# A nanobody at the strands and helices of a Bacteroidales monooxygenase

The starting design is a nanobody that sets all three of its complementarity-determining regions (CDRs) against an antibiotic biosynthesis monooxygenase from Bacteroidales. Structures and outcomes here are computed rather than measured, so every verdict on binding is a prediction drawn from a modeled interface.

Target sequence: MVRLNVSLITETEENAKKLEEVATELVAFSLRDKGCIDYDLYRSKTNNDRFLIIETWNSEEDLKAHSESDHFKRLVPEMEKLSKMTLEKFNF

Starting nanobody: QVQLVESGGGLVQAGGSLRLSCTASGYTSHIQKMAWYRQAPGKERELVAAIRFFFYKKYADSVKGRFTISRDNTKNTVSLQMDSLKPEDTAVYYCNAGISENPFSPDEEFWGQGTQVTVSS

Folding the sequences together gives this model.
């Protein structure tokens, strides 16, 4: 299985609100992708600029297919414009 | 600590093709970017191609349409497919990985040993 932790930091509350909208749509579509075990968005209660997306995938192949989906290609670039992103990825 | 192991270099006739591969091992969980750079004798090292977050691709103008960077879905491996090779593509090609612990940290860069590509006319 694959765990992906995506940290996102926004510079403005306007960007944070837009990021929340875009990422919420991404969650809804991603939960239907083959091999998606879990996928959700979190906003920090102690740092309003900080978001986390936690993803669990059955396989690397399923994660790759997700990254090639129409919703990924449409939504993730918008999230990149709205925030600074870093990824943490584990195989288990 | 991330170790990058390159393969696939060699001698090829102009117009031919080569495929470079680079596999990352060690502390790979926070790799944000993998890239290929090259350095010809007497020239500065230059970016050839990069892939960020396994989907954002960037290419040097001199290689657009001829080279393709891709990520292997089963490993921390990035490949560079080099088609329509020209003598000016002759260089040592280096794998590069950028690692960041969080969005506040600048990327720390790691380098492979380099692999020679020679394109004969």

Numbering runs sequentially along each chain, without an antibody scheme. CDR1 lies along the target's C-terminal strand: Ser29 pairs backbone to backbone with target Lys89 and rests on Phe90, His30 meets target Glu88, and Gln32 contacts target Thr86 and Leu87. In CDR2, Arg52 forms a salt bridge with target Glu80, while Phe53, Phe54, Phe55 and Tyr56 cover a largely hydrophobic surface formed by that strand and nearby helices. Pro103 and Phe104 of CDR3 lie on the target's sheet around Ile9.

Each variant mutates the nanobody and is compared with its parent, the best design up to that point.

## The C-terminal strand and the neighboring helices

His30Tyr scores below the parent. Histidine lies against target Glu88, whereas the tyrosine variant has no reliable modeled pose. A larger ring that cannot carry positive charge may suit this acidic neighbor less well. His30 stays.

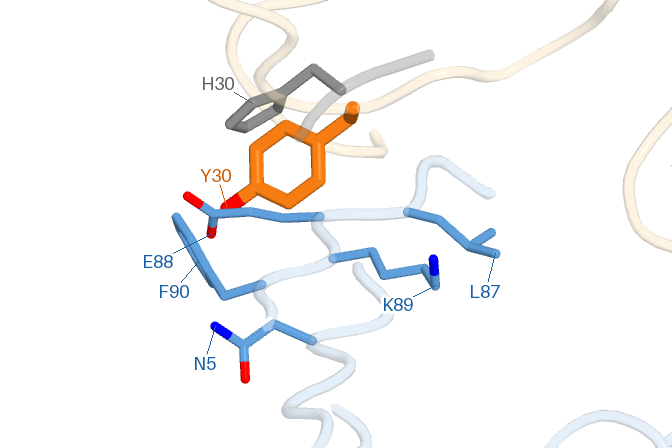
His30Tyr laid onto the parent's pose near target Leu87, Glu88 and Lys89, with the old side chain gray, the new one orange and target residues blue. In every panel, a dashed line is a polar contact in that particular model; the text goes by what most predictions agree on, which may be fewer bonds.

His30Arg together with Phe54Ile has a negative predicted effect. In the parent, His30 meets target Glu88, and Phe54 spans target Leu63, Ser67 and Leu87. The variant cannot be placed with confidence. Isoleucine may cover that surface less well than a ring, but this comparison cannot separate the mutations, and neither is kept.

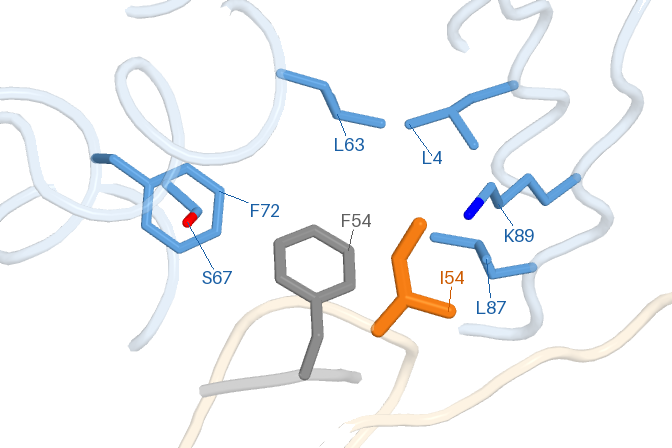
Phe54Ile among target Leu4, Leu63, Ser67 and Leu87.

Phe53Val is computed to be unfavorable. The phenylalanine lies across target Glu80, Met85 and Leu87, and with valine the pose becomes uncertain. Valine is hydrophobic too, but probably too short to bridge helix and strand. The parent stands.

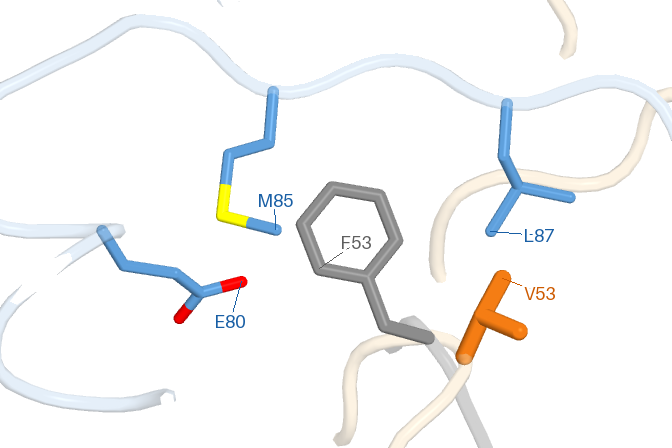
Phe53Val beside target Glu80, Met85 and Leu87.

For Phe55Trp, the predicted effect is positive. Phenylalanine touches target Phe72 and Val76; tryptophan retains these and extends to Ser67 and Leu87. The larger indole appears to fill the space between helices and strand more completely. The gain comes even though Phe53 loses contact with target Glu80, and Tyr56 with target Pro77. This variant becomes the parent.

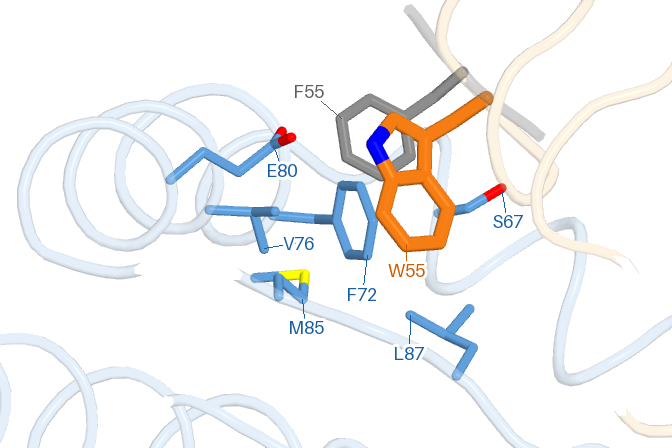
Phe55Trp among target Ser67, Phe72, Val76 and Leu87.

Ser29Arg scores about level with the parent. Serine's backbone hydrogen bond to target Lys89 disappears, and arginine only grazes target Phe90. Meanwhile CDR3 adjusts: Asp107 gains a salt bridge with target Lys84, and Phe104 replaces Pro103 against target Ser7. These losses and gains may cancel. Ser29 is retained.

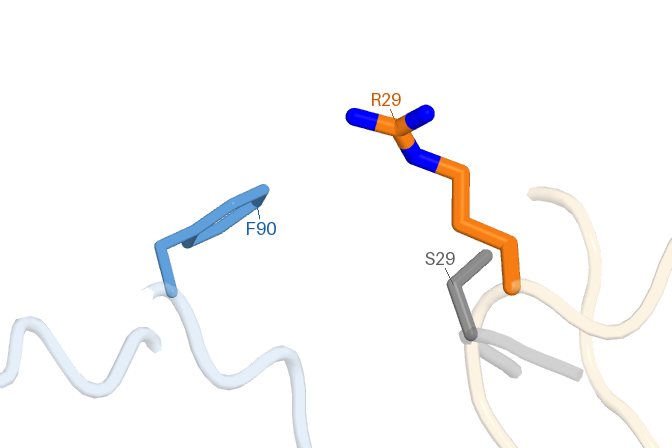
Ser29Arg near target Phe90, with the parent laid onto the variant's pose.

Phe53Ile falls far below the parent. The ring's packing against target Met85 and Leu87 gives way to a complex with no dependable pose. Taken with the valine result, this suggests that hydrophobicity is not enough: the site seems to need the reach and flat face that these branched side chains lack. Phe53 stays.

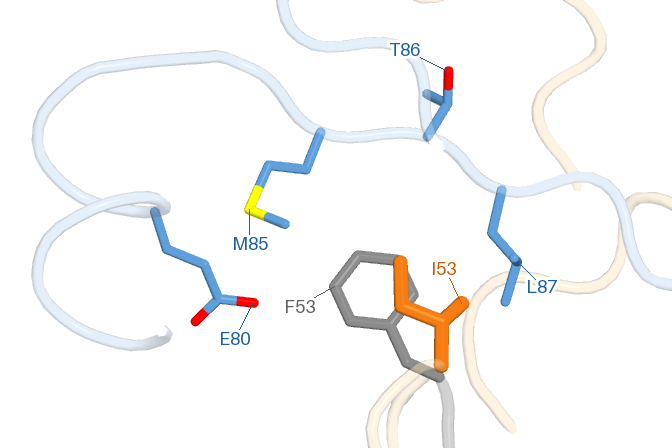
Phe53Ile beside target Glu80, Met85 and Leu87.

Phe53Trp combined with Pro103Tyr is computed to be strongly unfavorable. In the parent, Phe53 covers target Met85 and Leu87, while Pro103 sits on target Ser7, Ile9, Lys84 and Thr86 and makes a backbone hydrogen bond to Lys84. No convincing pose emerges for the variant. Both replacements add bulk, so crowding at either site could be responsible. The pair is dropped.

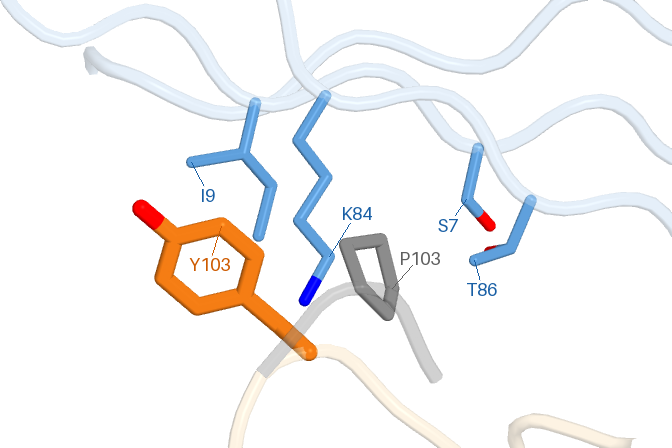
Pro103Tyr laid onto the parent's pose near target Ser7, Ile9, Lys84 and Thr86.

With Ser29Glu and Trp55Ile, the predicted effect is strongly negative. Ser29 had paired with target Lys89, and Trp55 had covered target Ser67, Phe72, Val76 and Leu87; now the pose is unresolved. Isoleucine would leave much of the indole's space empty, and glutamate adds negative charge to a loop that faces target Glu88. Either could matter, and neither is kept.

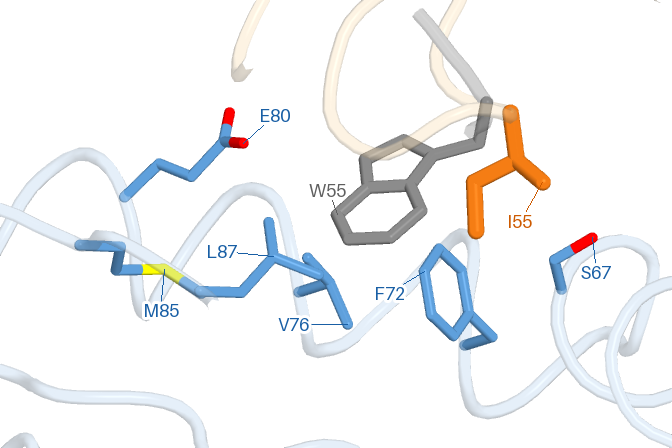
Trp55Ile among target Ser67, Phe72, Val76 and Leu87.

His30Arg, this time alone, scores far above the parent. Histidine packs against target Glu88 and hydrogen-bonds to it; arginine preserves the packing and forms a salt bridge. Its long, positively charged side chain is a natural partner for the carboxylate, and the gain comes despite Pro103 losing contact with target Thr86. This points to Phe54Ile as the likely liability in the earlier pairing, although that parent also lacked Trp55. Arg30 is carried forward.

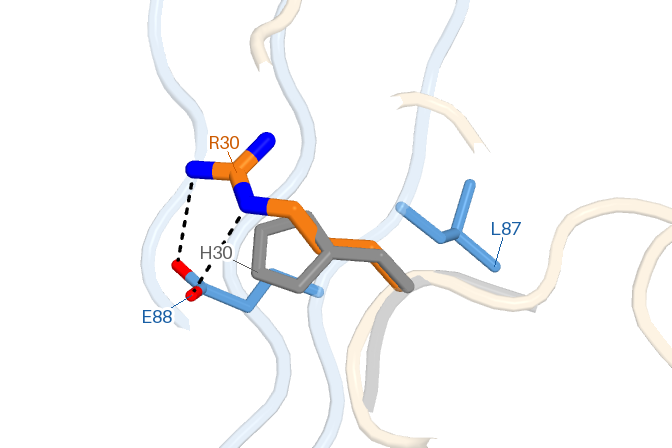
His30Arg beside target Leu87 and Glu88.

## CDR3 and the face of the sheet

Ser29Asn with Pro103Asp is computed to be favorable. Asn29 keeps serine's backbone pairing with target Lys89 and its contact with Phe90, and adds a hydrogen bond to the Lys89 backbone. Proline at 103 simply rests on target Ser7, whereas aspartate also hydrogen-bonds to it and forms a salt bridge with target Arg50. Phe54 additionally reaches target Leu4. Both new side chains find suitable polar partners, so the credit cannot be assigned to either alone. Both enter the parent.

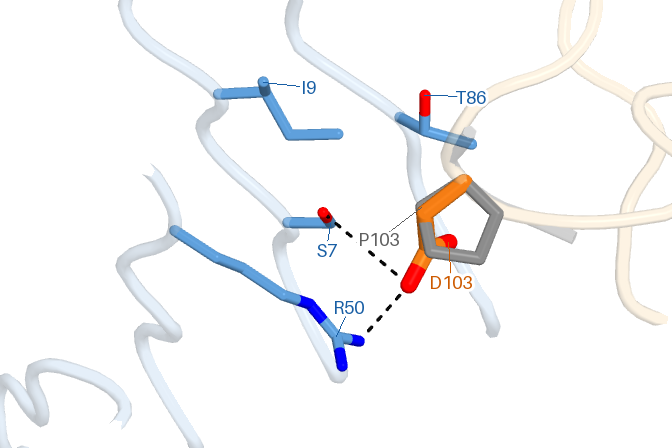
Pro103Asp near target Ser7, Ile9, Arg50 and Thr86.

The predicted effect of Ser105Asp is neutral. Ser105 makes a backbone hydrogen bond with target Lys84, while aspartate merely brushes that residue; elsewhere, Gln32 gains packing against target Leu87. An acid placed near a lysine does not necessarily form a salt bridge, and none appears here. Serine is kept.

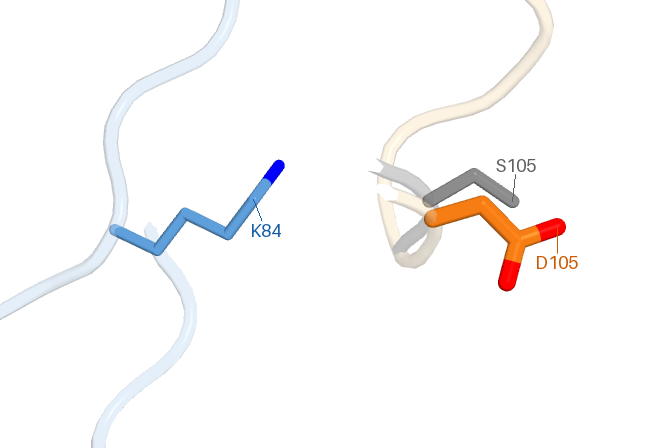
Ser105Asp beside target Lys84.

## Polar side chains in CDR1 and CDR2

Arg30Asn is computed to be highly unfavorable. The arginine's packing and salt bridge with target Glu88 are gone, and the model finds no trustworthy pose. Asparagine is short and neutral. Together with the tyrosine and histidine comparisons, this suggests that the position rewards positive charge on a long side chain. Arg30 remains.

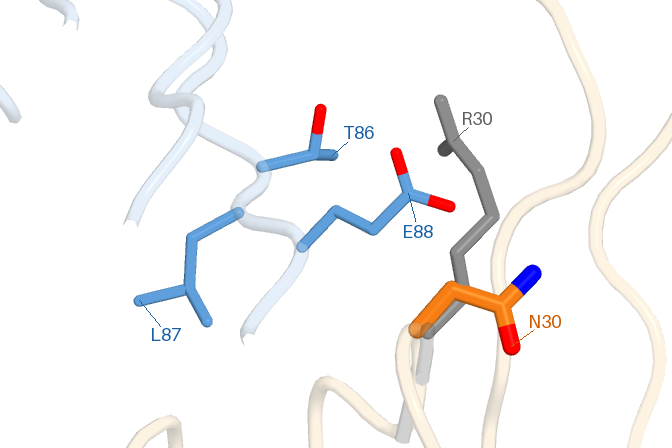
Arg30Asn near target Thr86, Leu87 and Glu88.

Lys58Asp scores on a par with the parent. Neither side chain makes lasting contact with the target, which probably explains why even a charge reversal goes unnoticed. The mutation is not adopted.

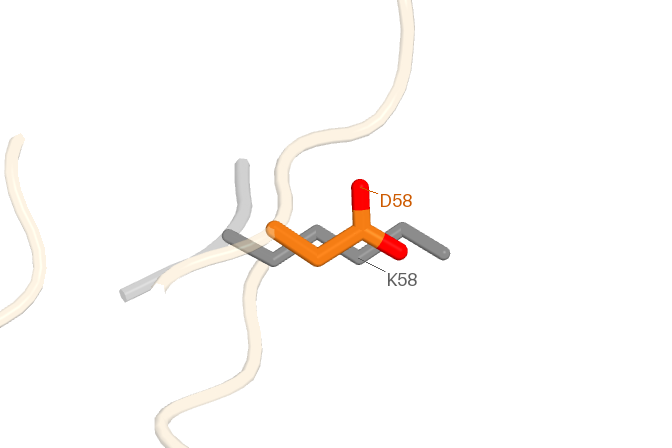
Lys58Asp, with no target residue close enough to be drawn.

Gln32Asn has a negative predicted effect. Like glutamine, asparagine packs against target Thr86 and hydrogen-bonds to the backbone of Leu87, so the local contacts do not explain the result. Trp55 does lose a contact it has in the parent, with target Met85, perhaps because the shorter amide shifts how the nanobody sits. Gln32 stays.

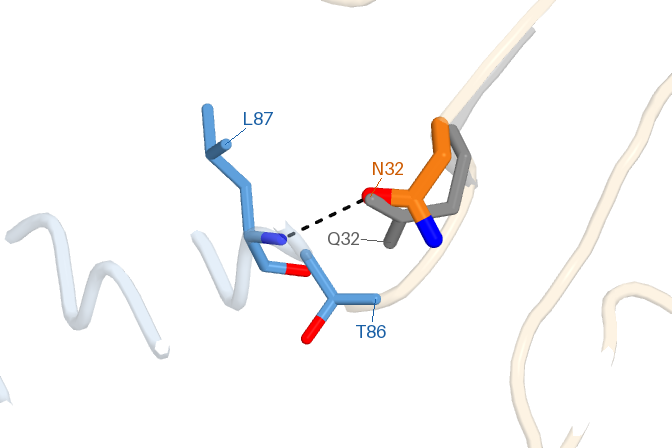
Gln32Asn beside target Thr86 and Leu87.

## The helix side and the rim of the interface

Arg52Lys with Phe54Trp is computed to make little difference. Lysine preserves the salt bridge with target Glu80. Tryptophan keeps phenylalanine's packing on target Leu4, Leu63 and Leu87, adds Lys89, and hydrogen-bonds to Ser67 where it formerly packed. Trp55, however, loses target Met85. The larger ring appears to be accommodated, but the pair brings no net gain and is set aside.

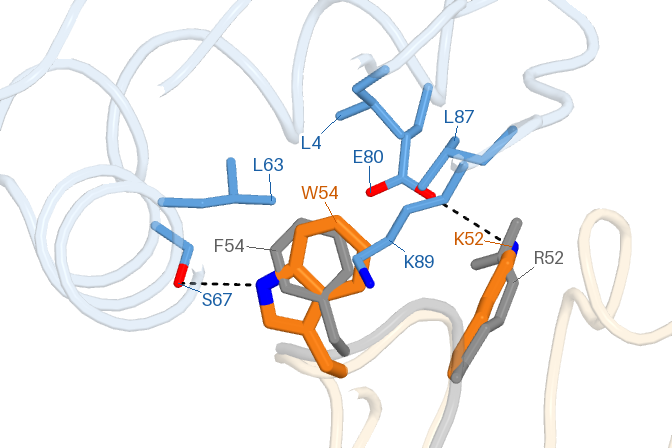
Phe54Trp and Arg52Lys with target Leu4, Leu63, Ser67, Glu80, Leu87 and Lys89.

Phe54Arg together with Ser100Asn scores far below the parent. Phe54 had nestled among target Leu4, Leu63, Ser67 and Leu87, while Ser100 had only skimmed target Thr86; the variant has no well-defined pose. Putting a charge among leucines is the more plausible cause, though the asparagine cannot be ruled out. Neither mutation is retained.

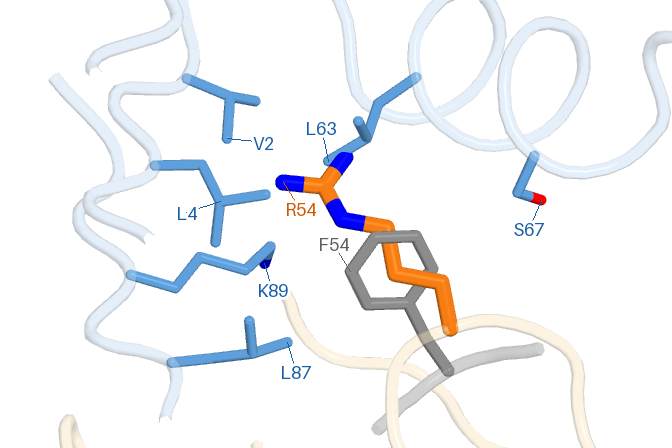
Phe54Arg laid onto the parent's pose among target Leu4, Leu63, Leu87 and Lys89.

For Gln32Asp, the predicted effect is sharply negative. Glutamine contacts target Thr86 and the Leu87 backbone, whereas aspartate leaves the pose in doubt. It is as short as asparagine, but also gives up the amide's hydrogen-bond donor and brings a charge close to the strand, which may explain its larger penalty. The parent is unchanged.

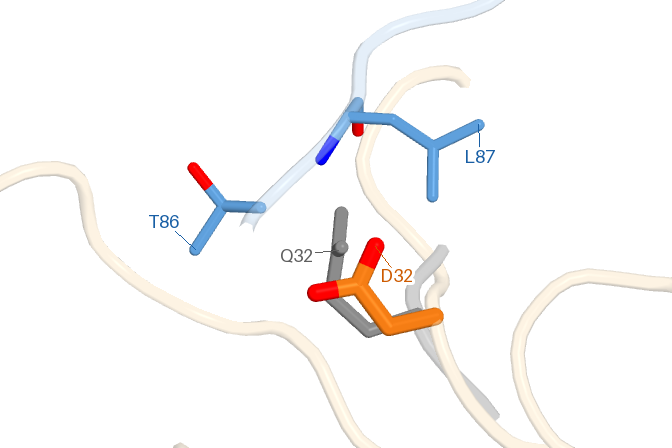
Gln32Asp beside target Thr86 and Leu87.

Arg52Lys paired with Ser100Ala scores much the same as the parent. This time lysine makes only glancing contact with target Glu80 in place of the salt bridge, and alanine, like serine, hardly meets target Thr86. The bridge therefore seems to contribute modestly, unless the alanine offsets its loss. Arg52 and Ser100 stay.

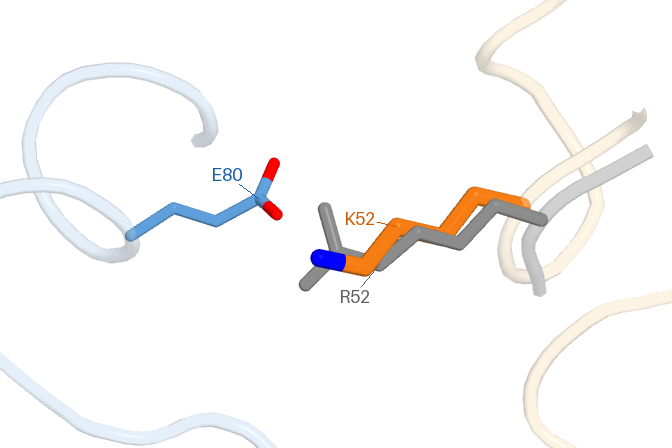
Arg52Lys near target Glu80.

Tyr27Ser is computed to be essentially neutral. Tyrosine just reaches target Glu88, and serine has no persistent contact, so this ring apparently adds little to the interface. Tyr27 is kept.

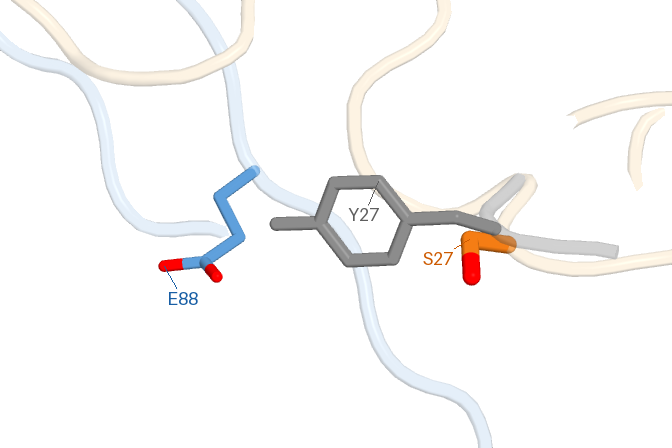
Tyr27Ser near target Glu88.

## The assembled interface

The best design overall carries Ser29Asn, His30Arg, Phe55Trp and Pro103Asp. It scores far above the starting nanobody, and its interface is predicted with confidence.

Final nanobody: QVQLVESGGGLVQAGGSLRLSCTASGYTNRIQKMAWYRQAPGKERELVAAIRFFWYKKYADSVKGRFTISRDNTKNTVSLQMDSLKPEDTAVYYCNAGISENDFSPDEEFWGQGTQVTVSS

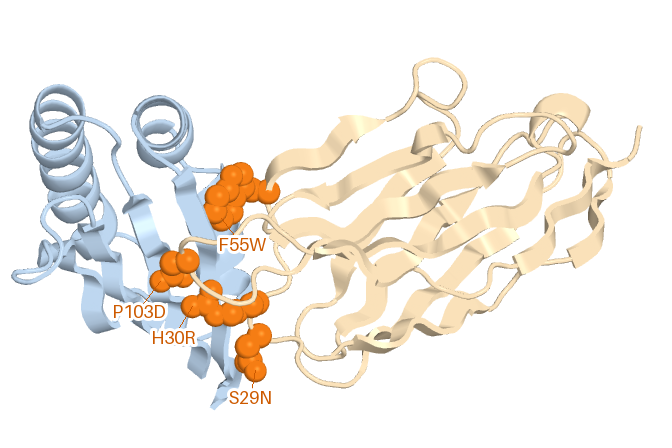
The whole final complex, with the target pale blue, the nanobody pale orange and the side chains that differ from the start as orange spheres.

## What the target asks of a binder

The predictions favor an aromatic core in CDR2, placed where the target's C-terminal strand meets its helices. Position 53 prefers phenylalanine over target Met85 and Leu87. Position 54 suits a ring against the target's leucines, with phenylalanine retained and tryptophan apparently tolerated. Position 55 does best with tryptophan, which stretches from target Phe72 and Val76 to the strand.

Around this core, the predictions favor polar side chains of matching charge and length. Arginine at 30, opposite target Glu88, gives the largest predicted gain, and glutamine at 32 is preferred to shorter alternatives at the target's Leu87 backbone. Asparagine at 29, bonding to the backbone of target Lys89, and aspartate at 103, engaging target Ser7 and Arg50, are supported as a pair. Changes tried at 27, 52, 58 and 105 leave predicted binding about the same, although those at 52 always came with another mutation.

The clearest choices to avoid are valine or isoleucine at 53, tyrosine or asparagine at 30, and asparagine or especially aspartate at 32. Isoleucine at 54 or 55, arginine at 54, tryptophan at 53, tyrosine at 103, glutamate at 29 and asparagine at 100 appear only in unfavorable pairs, so the evidence against each is less direct. Overall, the models favor flat rings that fill the hydrophobic surface, bordered by charges and amides that reach their partners on the sheet.